The target was the Trp operon repressor from Fastidiosibacteraceae, a member of a family of DNA-binding regulators of tryptophan synthesis. The sequence used may be one domain of the protein. The site lay across two stretches of helix and the loops following them, one toward the middle of the chain and one near its C-terminus.

Target sequence: MIMESNWKSLVKLLQQTNDETEMTKLLDFLFTLEEKHQISNRYALAELMILGEKPQREIAKNLGVSISTVTRCSNALKVLPDEIKQKFIQPQSQKS

The binder was a 112-residue nanobody, numbered here sequentially along the chain rather than by an antibody scheme.

Starting design: EVQLVESGGGLVQAGGSLRLSCVASGITGGLYGMAWYRQPPGNERDWVATILRYPTLYADSVKGRFTVSRDNAKNTLYLQMNSLEPEDTATYYCWDYRRKIWGQGTLVTVSS

Predicted complex (target, then binder):
């Protein structure tokens, strides 16, 4: 018997959710306020580090995160495929 | 006031090469956080490559065949396309992440 992981099922649900309002309600249900705060900070950190326009110490200061948090993100970004990195800095609202 | 103007598109046979240019008028400073996208006929725009301060990022479908470079003195971003395939046929656009602007596009047609 092969069981689908809950993680794979969650990814499929997110992939199928196209409406911003529905996605927001879904994420609000799935995450506590603190978890959303942490994830939002991780997104902002990754975007700034991928762009590479500011020194890492300035990024840490501006976001209020530790240097160790920046180092962990830097190491994670080293193994992230280029196409995934690009999604952090892609155009938004391309459809009008 | 700030504009991106692509050029260099045209018709080329499969296996051929082409170099696209994107001139960024009205921009001062270096050309960073800029990208090439392409829109195949009847499809959505797809990411091709992005030039950052240090790494250049490439879509898997173009790695090893396409190279991005820049000439900051001329405010020009280049896309060197080698080993072109019919699937590379598209209108190619440059995009500036910081200023949120697109160029007008330049058409590349790769014949078999």
């Amino acid at each position: 018997m092969i069981m689908e992981s809950n993680w794979k099922s969650l990814v499929k649900l997110l992939q199928q959710t196209n409406d911003e309002t529905e996605m927001t309600k879904l994420l609000d249900f799935l995450f506590t306020l603190e978890e959303k705060h942490q994830i939002s900070n991780r997104y902002a950190l990754a975007e700034l580090m991928i762009l590479g326009e500011k020194p890492q110490r300035e990024i840490a200061k501006n976001l209020g995160v530790s240097i160790s948090t920046v180092t962990r993100c830097s190491n994670a970004l080293k193994v992230l495929p280029d196409e995934i990195k690009q999604k952090f800095i892609q155009p938004q609202s391309q459809k009008s | 006031e700030v504009q991106l103007v692509e050029s260099g598109g045209g018709l080329v046979q499969a296996g051929g090469s082409l170099r696209l240019s994107c001139v960024a008028s009205g921009i001062t400073g270096g050309l960073y956080g800029m990208a090439w996208y392409r829109q195949p006929p009847g499809n959505e725009r797809d990411w091709v490559a992005t030039i950052l301060r240090y790494p250049t990022l490439y879509a898997d479908s173009v790695k090893g065949r396409f190279t991005v470079s820049r000439d900051n003195a001329k405010n020009t971003l280049y896309l060197q396309m080698n080993s072109l395939e019919p699937e590379d046929t598209a209108t190619y656009y440059c995009w500036d992440y910081r200023r949120k602007i697109w160029g007008q596009g330049t058409l590349v047609t790769v014949s078999s």

All structures and binding outcomes here were computed, and none was measured. A script chose the changes, applying each trial to the best design so far, called the incumbent.

At the start, the binder's framework and CDR2 met target Asp82, Glu83, Lys85 and Gln86, while binder Leu52 rested against target Ile50 and Leu51. CDR3 reached target Glu47, Leu51, Glu53, Ile89 and Pro91.

## Trial 1: position 97

Asparagine in place of binder Tyr97, in CDR3, was predicted to leave binding about unchanged. The tyrosine had hydrogen-bonded to target Glu47 and lain against Leu51 and Ile89. The shorter asparagine lost the bond and only grazed that hydrophobic pair, and binder Leu52 also lost its contact with target Leu51. The contacts did not explain why these losses cost so little. The starting design remained the incumbent.

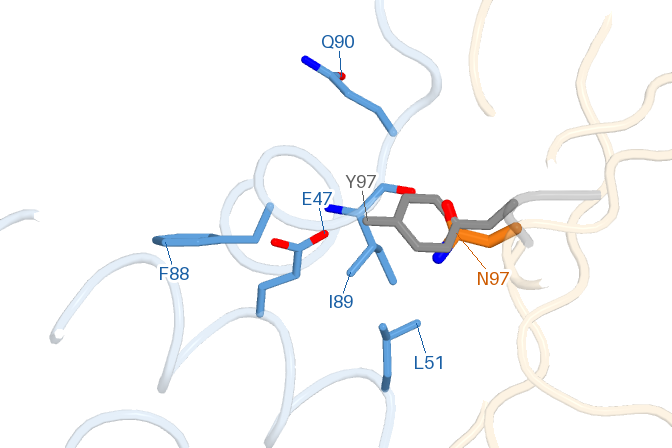
Asparagine in place of Tyr97 near target Glu47, Leu51 and Ile89, with the old side chain gray, the new one orange and target residues blue. In every panel, a dashed line is a polar contact in that particular model; a bond that most other predictions lack is treated as absent in the text.

## Trial 2: position 50

Against the incumbent, serine in place of binder Thr50, in CDR2, gave a poorer predicted binder. The threonine had hydrogen-bonded to target Gln86, and the variant could not be placed reliably on the target. Serine keeps the hydroxyl, so the missing methyl group may have mattered, perhaps for holding that hydroxyl in position. Thr50 stayed.

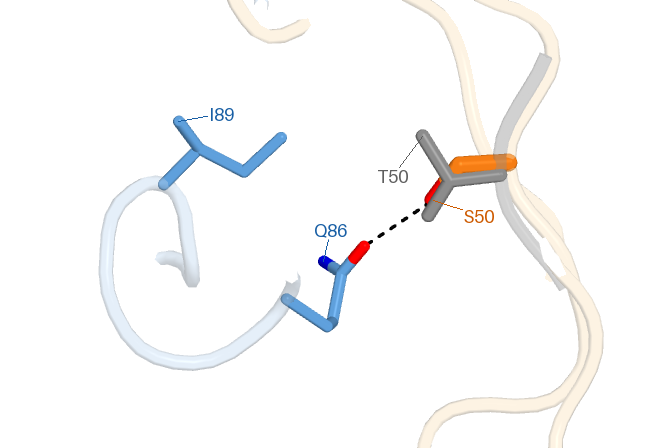
Serine in place of Thr50, with target Gln86 and Ile89.

## Trial 3: position 53

With histidine in place of binder Arg53, in CDR2, predicted binding went down sharply. The arginine had only brushed target Leu51, Gly52 and Glu53, yet the variant had no dependable binding mode. Such light contacts did not account for so large a loss. One possibility is that a long, positive side chain suited the neighborhood of the acidic Glu53 better than a short, mostly neutral ring. The change was dropped.

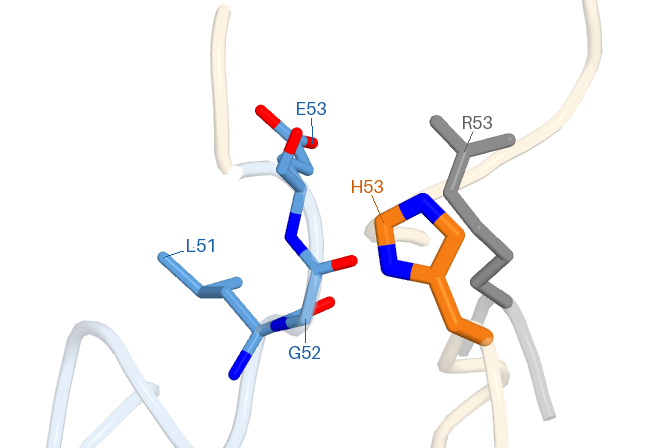
Histidine in place of Arg53, overlaid on the earlier design's pose, with target Leu51, Gly52 and Glu53.

## Trial 4: positions 52, 57 and 58

Isoleucine in place of binder Leu52, histidine in place of Leu57 and lysine in place of Tyr58, all in CDR2, were together expected to weaken binding greatly. Leu52 had sat against target Ile50 and Leu51, Leu57 had leaned on Asp82 and Lys85, and the backbone of Tyr58 had hydrogen-bonded to Asp82. The variant yielded no trustworthy complex. Reshaping both leucines may have spoiled the fit against both helices, but no single change could be blamed, and none was kept.

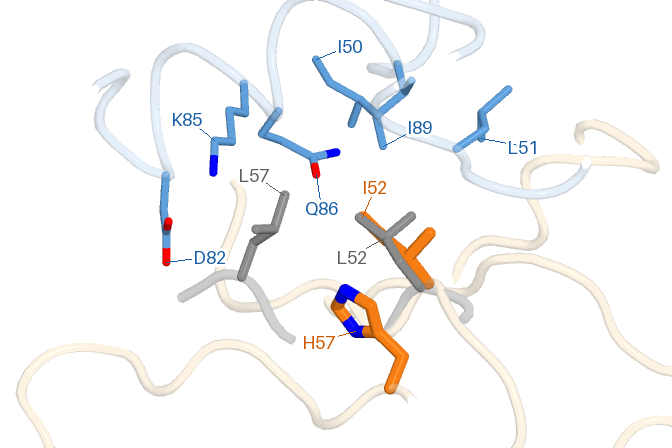
Isoleucine in place of Leu52 and histidine in place of Leu57, overlaid on the earlier pose, with target Ile50, Leu51, Asp82 and Lys85.

## Trial 5: positions 52, 95 and 97

Phenylalanine in place of binder Leu52, with serine in place of both Trp95 and Tyr97, made a far poorer predicted binder than the incumbent. Trp95 had covered target Pro91, while Leu52 and Tyr97 had shared the hydrophobic patch of Ile50, Leu51 and Ile89. No reliable placement emerged. Removing aromatic surface from CDR3 and adding bulk to CDR2 could each have contributed. The set was discarded.

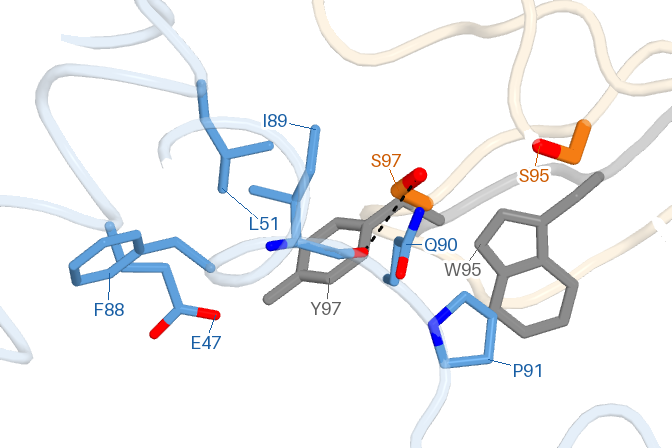
Serine in place of Trp95 and Tyr97, with target Glu47, Leu51, Ile89 and Pro91.

## Trial 6: position 98

With tryptophan in place of binder Arg98, in CDR3, modelled binding fell steeply. The arginine had lain along target Glu53 and formed a salt bridge with it. A bulky, neutral indole cannot supply that charge pairing, which may be why the variant found no convincing position on the target. Arg98 was retained.

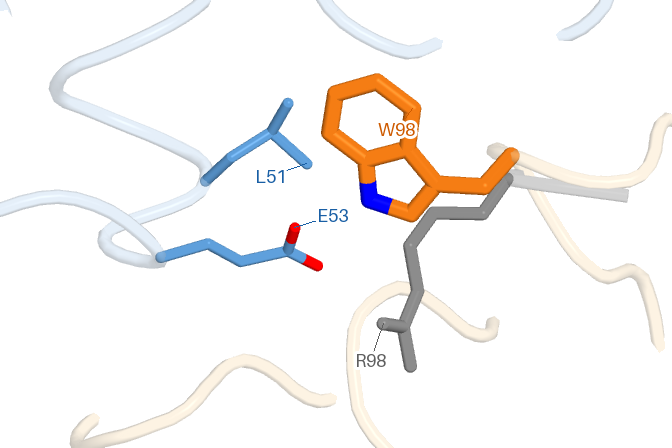
Tryptophan in place of Arg98, overlaid on the earlier pose, with target Leu51 and Glu53.

## Trial 7: position 98

Glutamate in place of binder Arg98 was predicted to weaken binding greatly, and again the complex could not be modelled with confidence. The change would have replaced the salt bridge to target Glu53 with a meeting of negative charges. Together with the tryptophan result, this suggested that the position needed a positive charge. The incumbent stood.

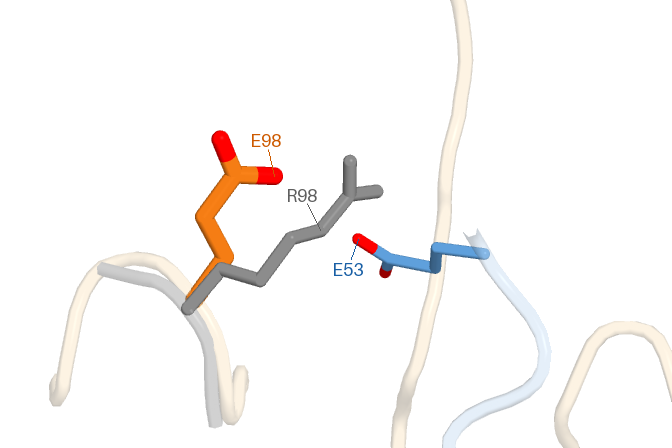
Glutamate in place of Arg98, overlaid on the earlier pose, with target Glu53.

## Trial 8: position 33

Proline in place of binder Gly33, in CDR1, gave a better predicted binder than the incumbent. The glycine had made no lasting contact, whereas the proline ring settled against target Leu51 and Glu53. It probably helped by adding nonpolar surface, and perhaps by stiffening the loop. The gain came even though the hydrogen bonds from binder Tyr37, Trp47 and Thr50 to target Gln86 disappeared. This variant became the incumbent.

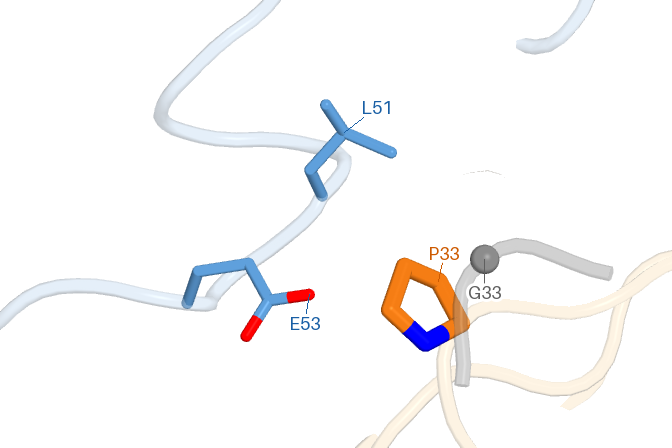
Proline in place of Gly33, with target Leu51 and Glu53.

## Trial 9: position 97

With arginine in place of binder Tyr97, predicted binding stayed about level. In this incumbent the tyrosine had simply rested on target Leu51 and Ile89. Arginine kept those contacts and added a salt bridge to Glu47 and a hydrogen bond to the Ile89 backbone. The hydrogen bonds to target Gln86 returned, while binder Pro33 lost touch with target Glu53. The richer contacts brought no clear gain, for reasons the structure left open, and the change was not adopted.

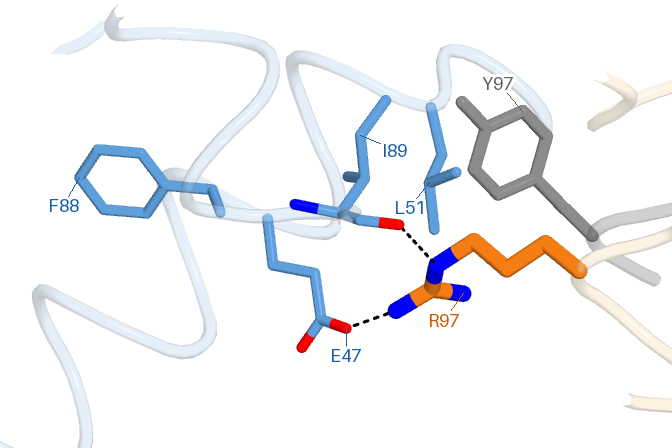
Arginine in place of Tyr97, with target Glu47, Leu51, Phe88 and Ile89.

## Trial 10: positions 53, 97 and 100

Lysine in place of binder Arg53, arginine in place of Tyr97 and asparagine in place of Lys100 were together predicted to strengthen binding. Arg97 made the same contacts as in the previous trial, and the bonds to target Gln86 reappeared. Lys53 kept the positive charge and skimmed target Leu51 and Gly52, where the arginine had skimmed only Gly52. In CDR3, Asn100 came lightly against target Gln92 and Gln94, whereas the lysine had had no stable partner.

Since Arg97 alone had made little difference, the gain presumably involved one or both of the other changes, though their faint contacts did not show how. All three passed into the new incumbent.

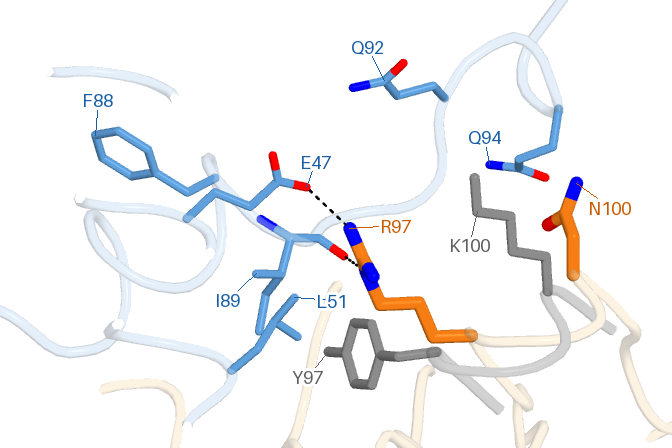
Arginine in place of Tyr97 and asparagine in place of Lys100, with target Glu47, Leu51, Ile89, Gln92 and Gln94.

## Trial 11: position 97

Against the incumbent, serine in place of binder Arg97 left a poorer predicted binder. Serine held no consistent contact, giving up the salt bridge to target Glu47, the bond to the Ile89 backbone and the packing against Leu51 and Ile89. Binder Trp95 picked up a contact with target Ile89, apparently too little to compensate. Serine was probably too short to reach this patch, although the earlier tolerance of asparagine showed that a long side chain was not always required. Arg97 stayed.

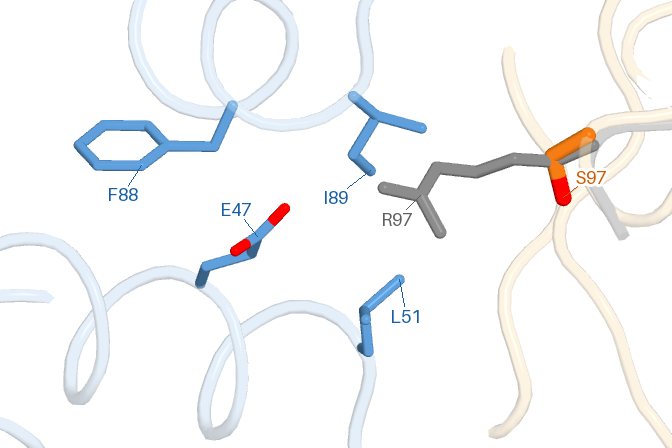
Serine in place of Arg97, with target Glu47, Leu51, Phe88 and Ile89.

## Trial 12: positions 50, 52 and 95

With glutamine in place of binder Thr50, tryptophan in place of Leu52 and leucine in place of Trp95, computed binding dropped sharply. Thr50 had bonded to target Gln86, Leu52 had nestled against Ile50, Leu51 and Ile89, and Trp95 had covered Gln90 and Pro91. No credible complex was found. The larger CDR2 side chains may have crowded the interface while leucine left Pro91 less covered, but these effects could not be separated. None of the changes was kept.

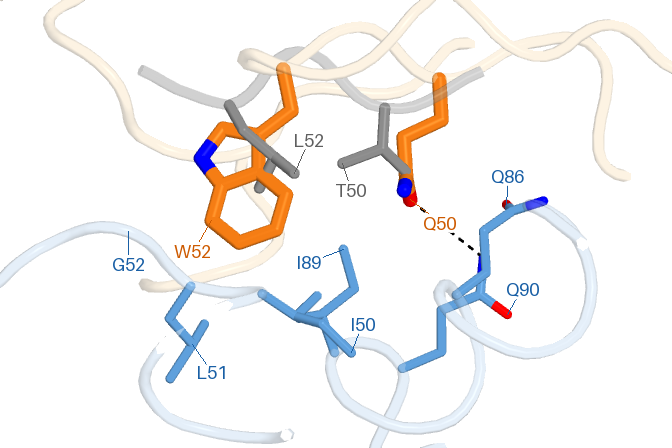
Tryptophan in place of Leu52 and glutamine in place of Thr50, with target Ile50, Leu51, Gln86 and Ile89.

## Trial 13: position 98

Lysine in place of binder Arg98 was expected to leave binding essentially unchanged. It formed the same salt bridge with target Glu53. Set beside the tryptophan and glutamate results, this supported the inference that positive charge mattered here more than the particular group carrying it. The incumbent kept its arginine.

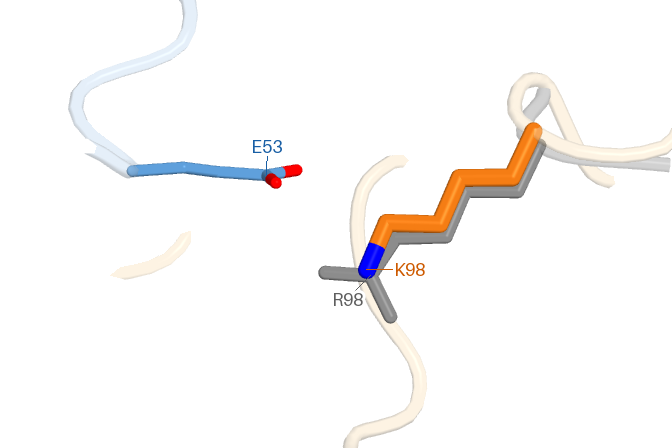
Lysine in place of Arg98, with target Glu53.

## Trial 14: position 58

Arginine in place of binder Tyr58 gave a predicted binder about equal to the incumbent. The hydrogen bond to target Asp82 came from the backbone and survived, which probably explained the tolerance. Elsewhere, binder Tyr32 gained a contact with target Glu53, binder Leu52 lost one with target Ile89, and binder Lys63 lost its salt bridge to target Asp82. Tyr58 was retained.

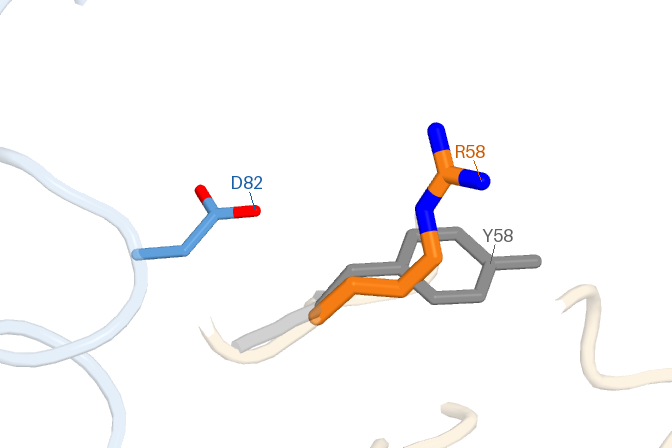
Arginine in place of Tyr58, with target Asp82.

## Trial 15: position 55

With glutamine in place of binder Pro55, in CDR2, predicted binding went up. The proline had had no persistent contact, while glutamine hydrogen-bonded to the backbone of target Ile50. Backbone carbonyls near a helix end often lack partners, so a flexible amide plausibly suited this spot. Binder Tyr32 also came against target Glu53, and binder Leu52 lost contact with target Leu51. The variant became the incumbent.

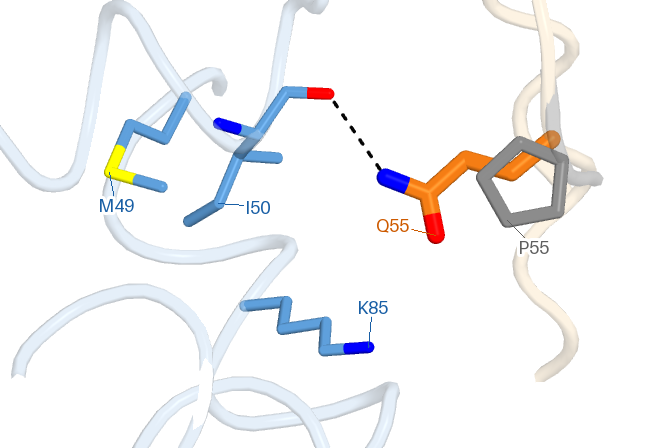
Glutamine in place of Pro55, with target Met49, Ile50 and Lys85.

## Trial 16: positions 54, 95 and 97

Leucine in place of binder Tyr54, valine in place of Trp95 and tyrosine in place of Arg97 were together predicted to weaken binding. In CDR2, Leu54 pressed against target Gly52, which the tyrosine had only grazed. Val95 lost the tryptophan's hold on target Gln90 and Pro91. Tyr97 bonded to target Gln86 and lay against Ile89 and Pro91, but lacked the arginine's links to Glu47, Leu51 and the Ile89 backbone. Binder Gln55 gained a hydrogen bond to target Lys85.

Because tyrosine and arginine had performed alike at position 97 in trial 9, the loss of Trp95 was a plausible cause, though it was never tested alone. The set was dropped.

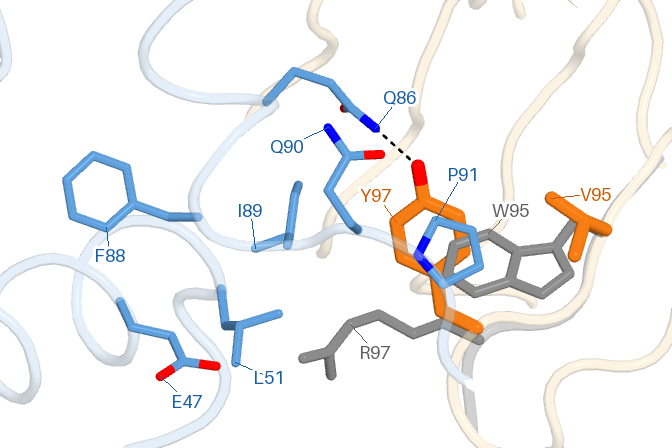
Tyrosine in place of Arg97 and valine in place of Trp95, with target Glu47, Leu51, Gln86, Ile89, Gln90 and Pro91.

## Trial 17: position 56

Against the incumbent, lysine in place of binder Thr56, in CDR2, left predicted binding much the same. Both side chains made only glancing contact with target Asp82, so the added charge found no salt bridge. Binder Gln55 gained a bond to target Lys85, and binder Tyr32 lost contact with target Glu53. The change was not carried forward.

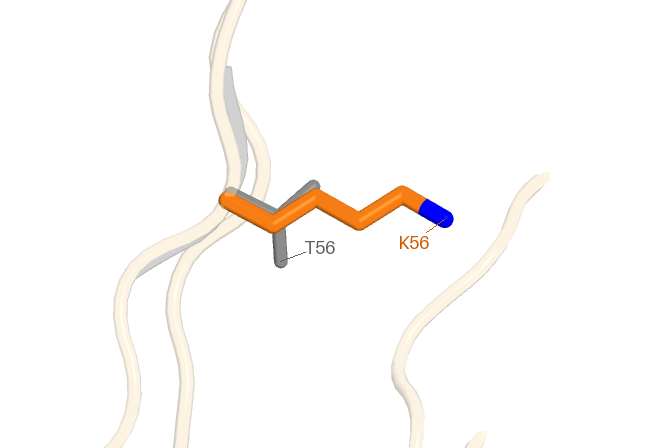
Lysine in place of Thr56, with no target residue near enough to be drawn.

## The resulting design

The best design overall was the incumbent from trial 15, carrying Pro33, Lys53, Gln55, Arg97 and Asn100. It was predicted to bind far better than the starting design, and its interface was modelled with confidence.

Final design: EVQLVESGGGLVQAGGSLRLSCVASGITGGLYPMAWYRQPPGNERDWVATILKYQTLYADSVKGRFTVSRDNAKNTLYLQMNSLEPEDTATYYCWDRRRNIWGQGTLVTVSS

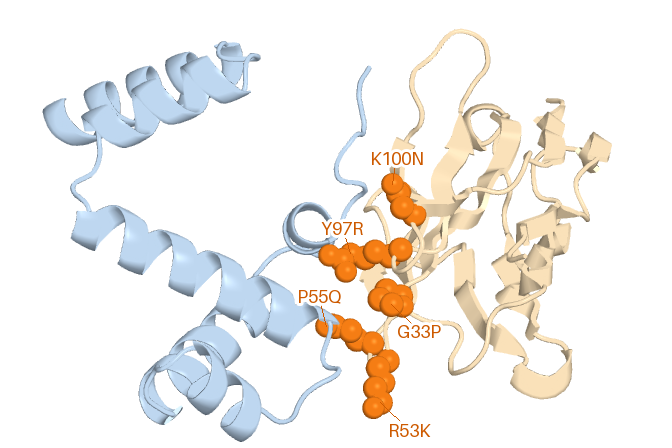
The whole final complex, with the target pale blue, the binder pale orange and the side chains that differ from the start as orange spheres.

## What the target wanted

The predictions favored positive charge facing target Glu53. Arginine or lysine served at binder position 98, whereas tryptophan and glutamate were very costly. At binder position 53, both long basic side chains were compatible with good predicted binding, and histidine was not.

Around target Ile50, Leu51 and Ile89, the predictions favored compact nonpolar residues, with proline at binder position 33 and the original leucine at 52, alongside glutamine at 55 to bond with the target backbone. Arginine at 97 combined packing on this patch with a salt bridge to target Glu47. It was no clear advance on tyrosine by itself, but serine in its place was worse.

On the C-terminal side, the favored design kept binder Thr50, Tyr37 and Trp47 around target Gln86, Leu57 against target Asp82 and Lys85, and Trp95 and Trp102 over target Pro91. The framework residues among these were never varied. Even serine was disfavored at position 50. Every variant that replaced Leu52, Leu57 or Trp95 fared worse, always alongside other changes, so the case for keeping them was suggestive only. Binder positions 56 and 58 accepted a basic side chain without predicted gain.